Engineer: The target is bacterial translation initiation factor IF-3: MAKGFKTKEAEVRINQRIKAREVRLISEAGEQLGVVPIREALTMSEEKGVDLVEIAPNANPPVCRLMDYGKYKYELKKQANAKRQKTQTIKELKFRPNIGDHDLDVKIGRIREFLEDDNKTKIRIFFRGREIVHPELGRVLANRIIERVADIGGIDMPPKLEGKNLIMVISPKKSAQAGRENAKTEG

The starting design is a 68-residue minibinder: SFAAAANEIYVNMVLVTFGYKDELIRLGHEHGEDDDYEERVEAARAKFERQMESLAEQLLREIRKAAQ

A model of the two together, with the target as the first chain:
């Protein structure tokens, strides 16, 4: 029940926007350079061709770091996007083309849980041995899955045979799509 | 004094946080396409969490000393 101070997405002060008269200065490498007047800190940032960034506005004195803030933000955004694509946005479930009805029901429940949690779901129907001779059985299964989750999921990638796998991706149905279309149409 | 000690602990929490962000950026550049990338990211997160917990324990000790 600890209440954190809301500081996410808060505007970060840089350079001339910093209002403190003295700051604790941190180098690009992360070394503490001591408490210095703001003018001296700004002079150092200009000499090094970087920004002076107020990383801890609530400290006394505030903490500022020398760094290229634009590059730093870009690198963090790139890292966050890569992590989301690898770990958070797509869940995978594997099926055999001859899955029994009970096992299918269980896995449909898992798909629905993933979709309710706002995750895309990758469905992989794996053919073993001679099963690849009958790829139509995989498509029948894929269509059954699509129908069973159509109320909460849409097709992001239609079923496609890749080697011994029939792969499709289902995405959650949400209102964000409608909001984006409205903004684009009026823009 | 308590105010000075608490301020230093807060500053260290901020520095640990930025060090963690720097490490994530480095890992993305140096290991982003390696098979063990996600394991390295989890290790960095675990280290960050341990450092923050240690600083939180230091803060609790300062609070208790000030209450005496």
């Amino acid at each position: 029940m600890a209440k954190g101070f809301k500081t996410k997405e808060a505007e970060v002060r840089i350079n001339q926007r910093i209002k403190a008269r003295e700051v604790r200065l941190i180098s690009e490498a992360g070394e503490q350079l001591g408490v210095v007047p703001i003018r001296e800190a700004l002079t150092m940032s200009e000499e090094k061709g970087v920004d002076l960034v107020e990383i801890a506005p609530n400290a006394n004195p505030p903490v500022c770091r020398l760094m290229d803030y634009g590059k730093y933000k870009y690198e963090l955004k790139k890292q966050a996007n890569a992590k989301r694509q690898k770990t958070q946005t797509i869940k995978e479930l594997k099926f055999r083309p001859n899955i029994g009805d009970h096992d299918l029901d269980v896995k449909i429940g898992r798909i629905r849980e993933f979709l309710e949690d706002d995750n895309k779901t990758k469905i992989r129907i794996f053919f073993r041995g001679r099963e690849i001779v009958h790829p139509e059985l995989g498509r029948v299964l894929a269509n059954r899955i699509i129908e069973r989750v159509a109320d909460i999921g849409g097709i992001d990638m239609p079923p496609k045979l890749e080697g011994k796998n029939l792969i499709m991706v289902i995405s959650p149905k949400k209102s964000a799509q409608a909001g984006r279309e409205n903004a684009k149409t009026e823009g | 004094s308590f105010a000075a000690a608490a301020n230093e602990i807060y500053v260290n929490m901020v520095l640990v946080t930025f060090g963690y962000k720097d490490e994530l950026i480095r890992l993305g550049h140096e290991h982003g396409e390696d098979d063990d990338y996600e394991e390295r990211v989890e290790a960095a997160r675990a280290k960050f969490e341990r450092q923050m917990e240690s600083l939180a324990e230091q803060l609790l000790r300062e609070i208790r000393k000030a209450a005496q």

Where does it sit?

Analyst: Its first helix lies across a target sheet bearing R24, I26, I55, A56, V63 and R65, between the N58–N60 loop and a helix bearing Y72, E75, L76 and Q79. All structures and binding outcomes here are computed predictions, not measurements.

Engineer: What does E8A do to the binder?

Analyst: Computed binding is essentially unchanged. E8, in the first helix, forms a salt bridge with target R24, while alanine makes no lasting contact. That charge pair appears dispensable, and the starting design stays.

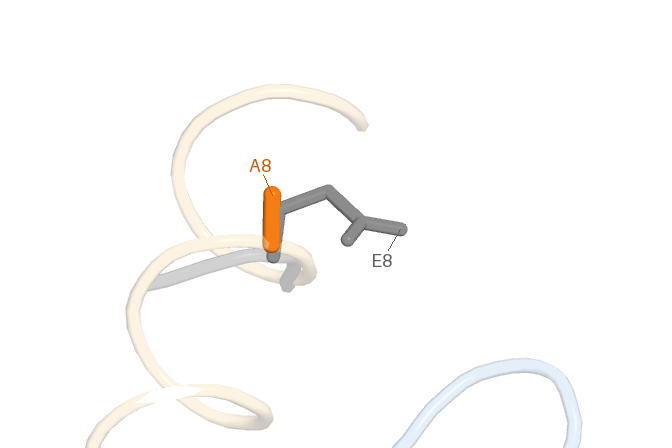
E8A, with no target residue near enough to draw; close-ups show old side chains in gray, new ones in orange and target residues in blue. Dashes in these pictures mark polar contacts in a single prediction; a bond that most other predictions lack is treated as absent in the text.

Engineer: And L15F/D22A/L24M, all in the first helix?

Analyst: The predicted effect is strongly negative. Originally, L15 rests against target I26 and Q32, D22 pairs with target R65, and L24 grazes target Q79. The variant cannot be placed reliably, so its contacts cannot tell us which mutation is responsible. We keep the starting design.

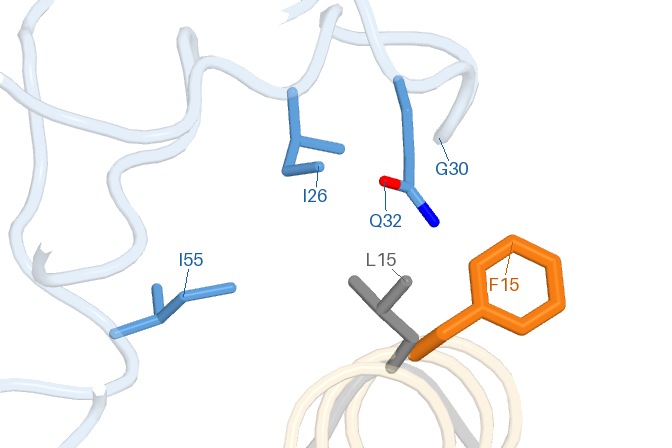
L15F, overlaid on the earlier pose, with target I26, G30, Q32 and I55.

Engineer: What about E38D/E49R in the second helix?

Analyst: Computed binding goes up, making this the best design so far. E38 only brushes target K86, and neither D38 nor either residue at 49 holds a contact with the target. The pair makes the binder less negatively charged, but the contacts do not explain the gain.

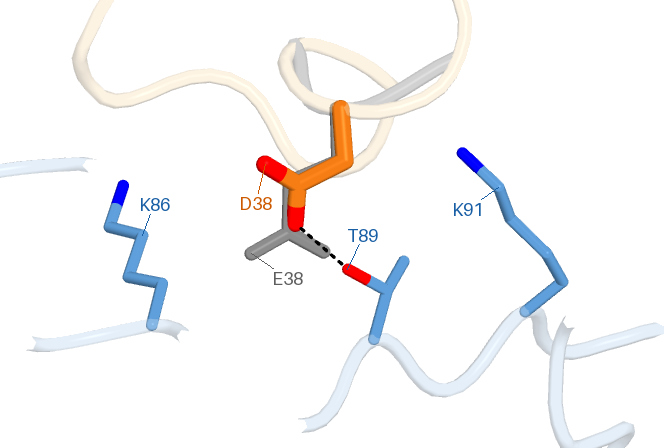
E38D, with target K86, T89 and K91.

Engineer: Suppose we add F18Y.

Analyst: That is expected to enhance affinity, and it is carried forward. Both rings sit against target I55 and Y72, though the binder's pose shifts. Tyrosine keeps the aromatic surface and adds a hydroxyl, which may suit a spot bordered by polar groups such as target R65. No new hydrogen bond appears to confirm that.

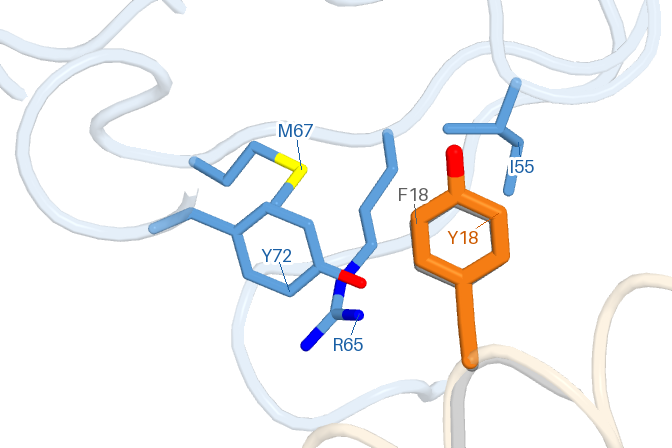
F18Y, with target I55, R65, M67 and Y72.

Engineer: How does L24F/H29N fare?

Analyst: The predicted effect is positive, so this becomes the best design so far. Late in the first helix, where leucine hardly reaches target Q79, F24 spreads over target L76, Q79, A80 and K83. N29 keeps histidine's hydrogen bond to target E75 and adds another to Q79. The pose shifts, and binder D38 gains a salt bridge with target K83. A broad ring and an amide that can both donate and accept hydrogen bonds plausibly suit this partly polar helix, but their contributions are not separated.

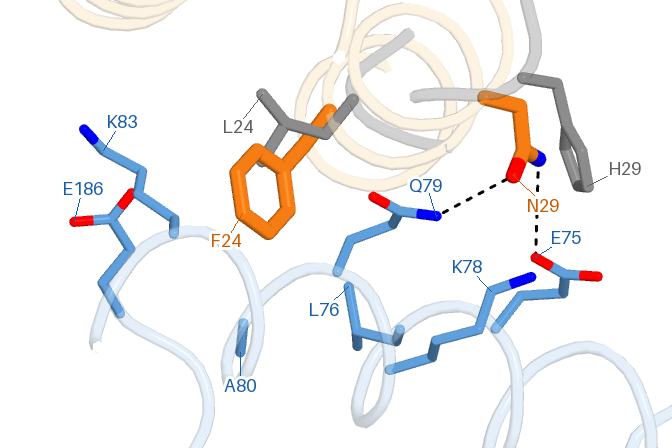
L24F/H29N, with target E75, L76, K78, Q79, A80 and K83.

Engineer: What happens with Y18F/F24L?

Analyst: Computed binding goes down sharply, and both reversions are dropped. F18 still meets target I55 and Y72, but L24 is left skimming target Q79. As the pose moves, binder N29 trades target Q79 for K78, binder K21 loses target Y72, and binder D38 loses target K83. Tyrosine's advantage at 18 is already established, and the lost coverage at 24 probably adds to the cost.

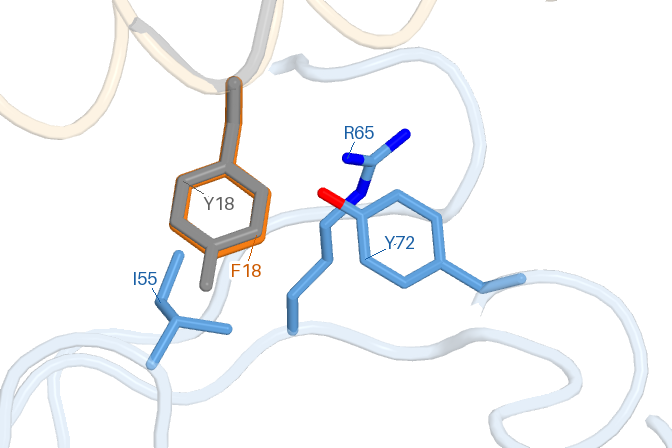
Y18F, with target I55, R65 and Y72.

Engineer: And T17I on its own?

Analyst: The predicted effect is neutral, so the best design so far stands. Although position 17 is in the first helix, neither threonine nor isoleucine steadily touches the target, so the extra hydrophobic surface seems to have no partner.

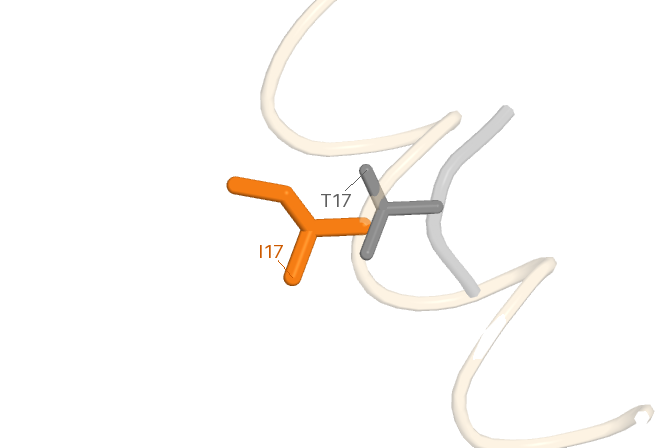
T17I, with no target residue near enough to draw.

Engineer: What does Y18W do?

Analyst: It is expected to reduce affinity, so tyrosine stays. Tryptophan keeps target I55 and Y72 and also reaches M67, but the pose shifts and binder K21 loses target L76. The larger ring may fit only by displacing the helix, so an added contact need not be a net gain.

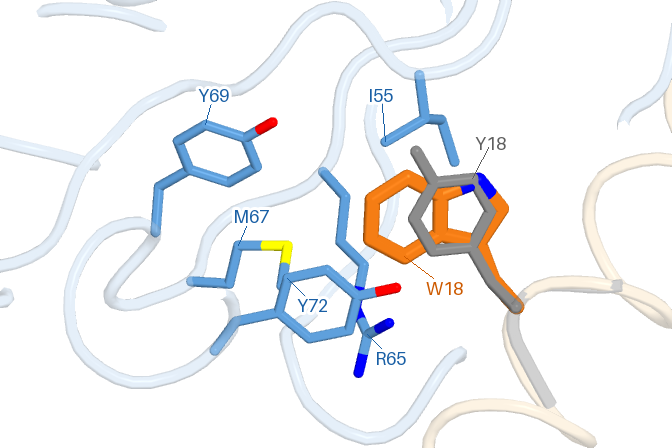
Y18W, with target I55, R65, M67, Y69 and Y72.

Engineer: How about V14S?

Analyst: The predicted effect is heavily negative, and valine is retained. From the middle of the first helix, V14 nestles against target I55 and A56, which serine scarcely reaches. A smaller, polar side chain probably leaves this hydrophobic patch poorly covered.

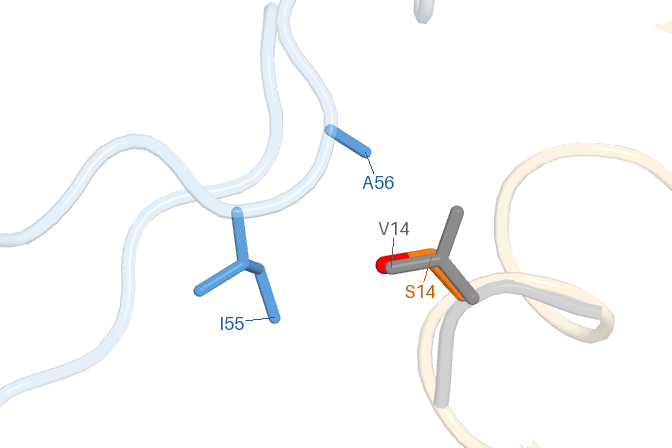
V14S, with target I55 and A56.

Engineer: What comes of Y20D/E33D/R45H?

Analyst: Computed binding holds about level, and none is adopted. Position 20 in the first helix and position 45 in the second have no lasting target contact before or after. In the connecting loop, D33 picks up only a glancing touch of target K86. These look like peripheral positions.

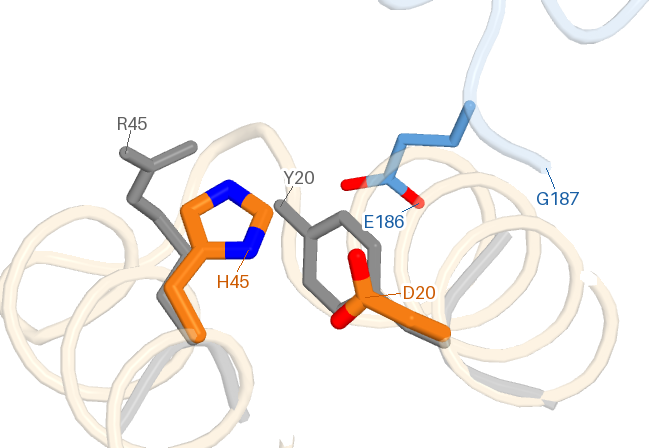
R45H and Y20D, with target E186 and G187.

Engineer: And Y10S/K21V in the first helix?

Analyst: Computed binding goes down, so the pair is set aside. Y10 covers target A56, N58 and A59, and serine gives all of that up. V21 still meets target Y72 and L76, as lysine does, and the pose shifts. Losing the ring is the likelier cause, though neither mutation is tested alone.

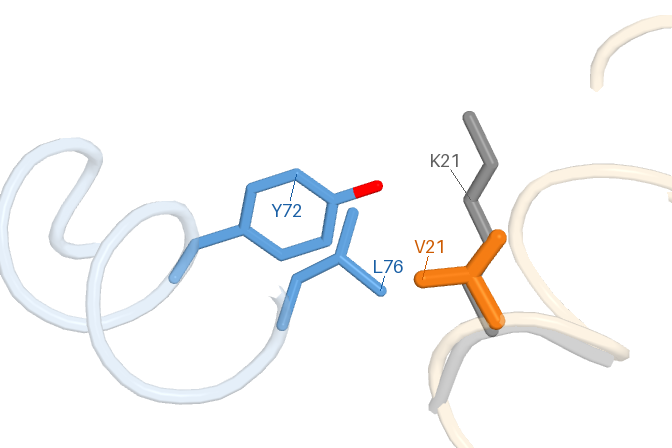
K21V, with target Y72 and L76.

Engineer: What about Y10W/Y20R/G28A?

Analyst: This design is expected to reduce affinity greatly and is not kept. W10 holds target A59 but loses A56 and N58. Position 20 stays out of contact, and A28 lacks glycine's faint touch of target Q79. The pose shifts, taking binder K21 off target Y72 and binder F24 off target A80 and K83. Extra bulk at 10 or 28 could be unseating the helix, but the blame cannot be divided.

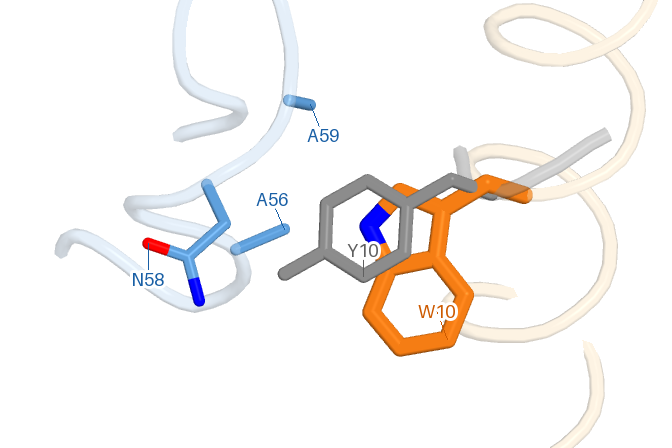
Y10W, with target A56, N58 and A59.

Engineer: How does L15F/F24Y compare?

Analyst: Its predicted effect is very negative, leaving the best design so far in place. F15 meets target I26 and Q32, just as leucine does. Y24 keeps target L76 and Q79, with a hydrogen bond to Q79 involving backbone, but loses A80 and K83. In the shifted pose, binder N29 loses target Q79 and binder D38 loses target K83. Either the ring at 15 or the hydroxyl at 24 may be hard to accommodate.

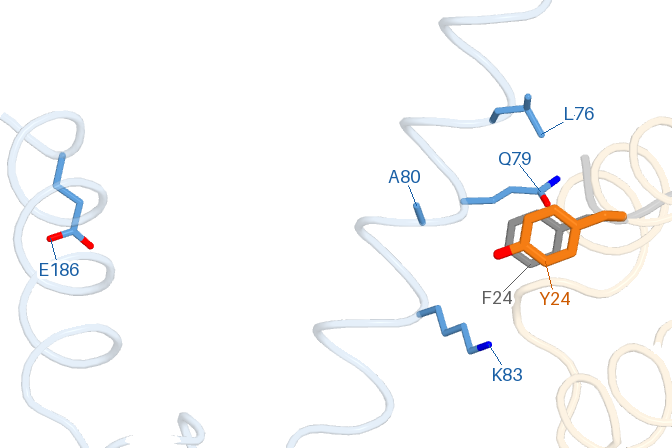
F24Y, with target L76, Q79, A80, K83 and E186.

Engineer: What does Y18E/R45P give?

Analyst: Computed binding falls, and neither mutation is kept. E18 stays against target I55 and forms a salt bridge with R65, but gives up Y72. Position 45 remains out of contact, while binder D38 loses target K83. The new charge pair may be a poor trade for the ring, and proline may also disturb the second helix.

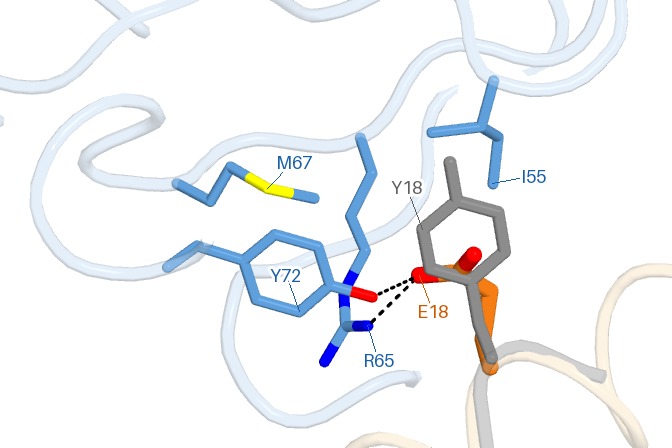
Y18E, with target I55, R65, M67 and Y72.

Engineer: And N7H, early in the first helix?

Analyst: It is expected to reduce affinity substantially, so asparagine stays. N7 lies against target N60 and hydrogen-bonds to its backbone. Histidine does both and also touches target A59, so the contacts do not account for the loss. The compact amide may simply fit this loop better.

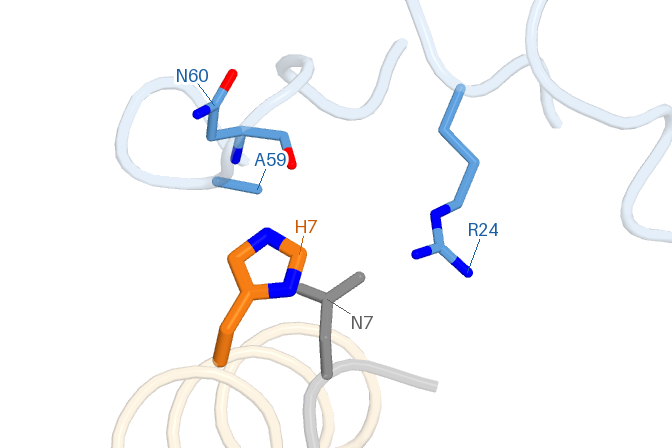
N7H, with target R24, A59 and N60.

Engineer: What happens with T17I/D22L/R45E?

Analyst: Computed binding goes up, and this is now the best design so far. I17 again has no steady contact. Position 22 exchanges its salt bridge with target R65 for leucine's nonpolar contact with target Y72. E45 comes lightly against target K83, while binder D38 loses its bridge to that lysine. Since T17I alone is neutral, the gain probably comes from covering Y72, from the more complementary charge near K83, or both.

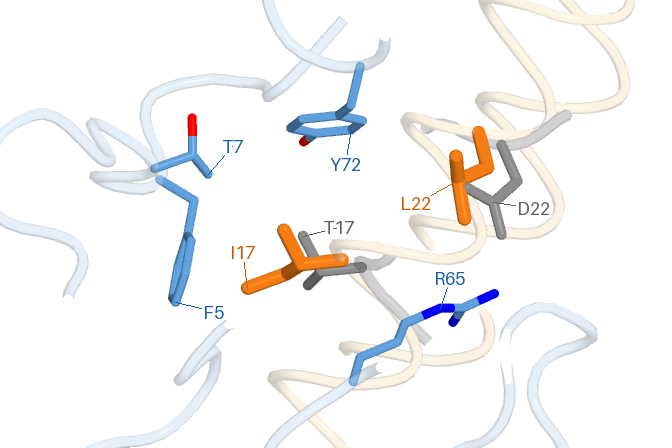
D22L and T17I, with target F5, T7, R65 and Y72.

Engineer: How about Y18I/E45Q?

Analyst: The predicted effect is negative, and both are discarded. Where tyrosine sits firmly against target I55 and Y72, isoleucine only grazes them and R65. Q45 loses glutamate's light contact with target K83. Hydrophobic character alone may not replace the flat ring at 18, though the lost charge could contribute too.

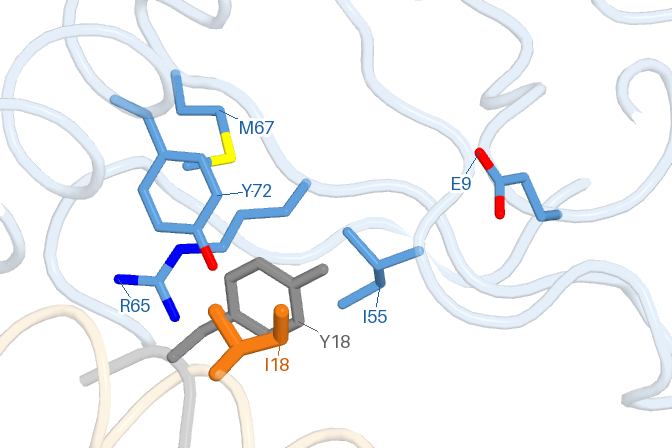
Y18I, with target E9, I55, R65, M67 and Y72.

Engineer: Which design is best overall?

Analyst: The one carrying T17I/F18Y/D22L/L24F/H29N/E38D/R45E/E49R. Its predicted binding is far better than the starting design's, and its interface is modelled with confidence.

Its sequence is: SFAAAANEIYVNMVLVIYGYKLEFIRLGNEHGEDDDYDERVEAAEAKFRRQMESLAEQLLREIRKAAQ

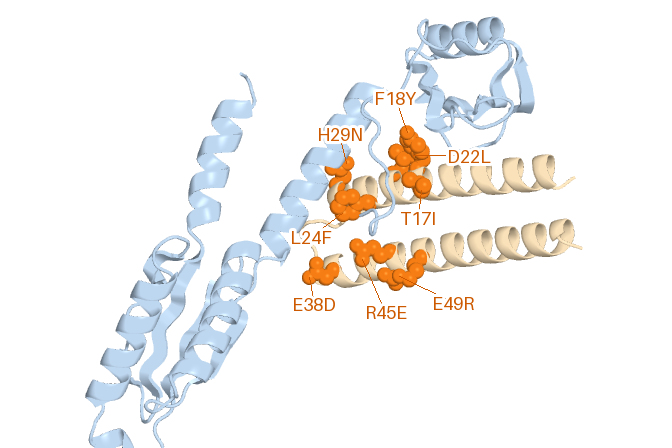
The whole final complex, with the target in pale blue, the binder in pale orange and side chains that differ from the start as orange spheres.

Engineer: So what does this target want from a binder?

Analyst: The predictions favor a helix with closely fitted nonpolar and aromatic side chains, flanked by hydrogen-bonding amides. Single mutations give the clearest support for asparagine at binder position 7 against target N60, valine at 14 over target I55 and A56, and tyrosine at 18 against target I55 and Y72.

Combined mutations suggest keeping binder Y10 over target A56, N58 and A59, and binder L15 against target I26. Along the target helix, they favor binder L22 against Y72, binder F24 across L76 to K83, and binder N29 bonding to E75 and Q79. Binder V11 and I25 also line the interface but are untested.

The predictions argue against serine at 14, histidine at 7 and tryptophan at 18, and less directly against resizing Y10 or enlarging L15 or F24. Salt bridges seem less important than fit: the one from binder E8 can go with little predicted change, and the best design does without those from binder positions 22 and 38.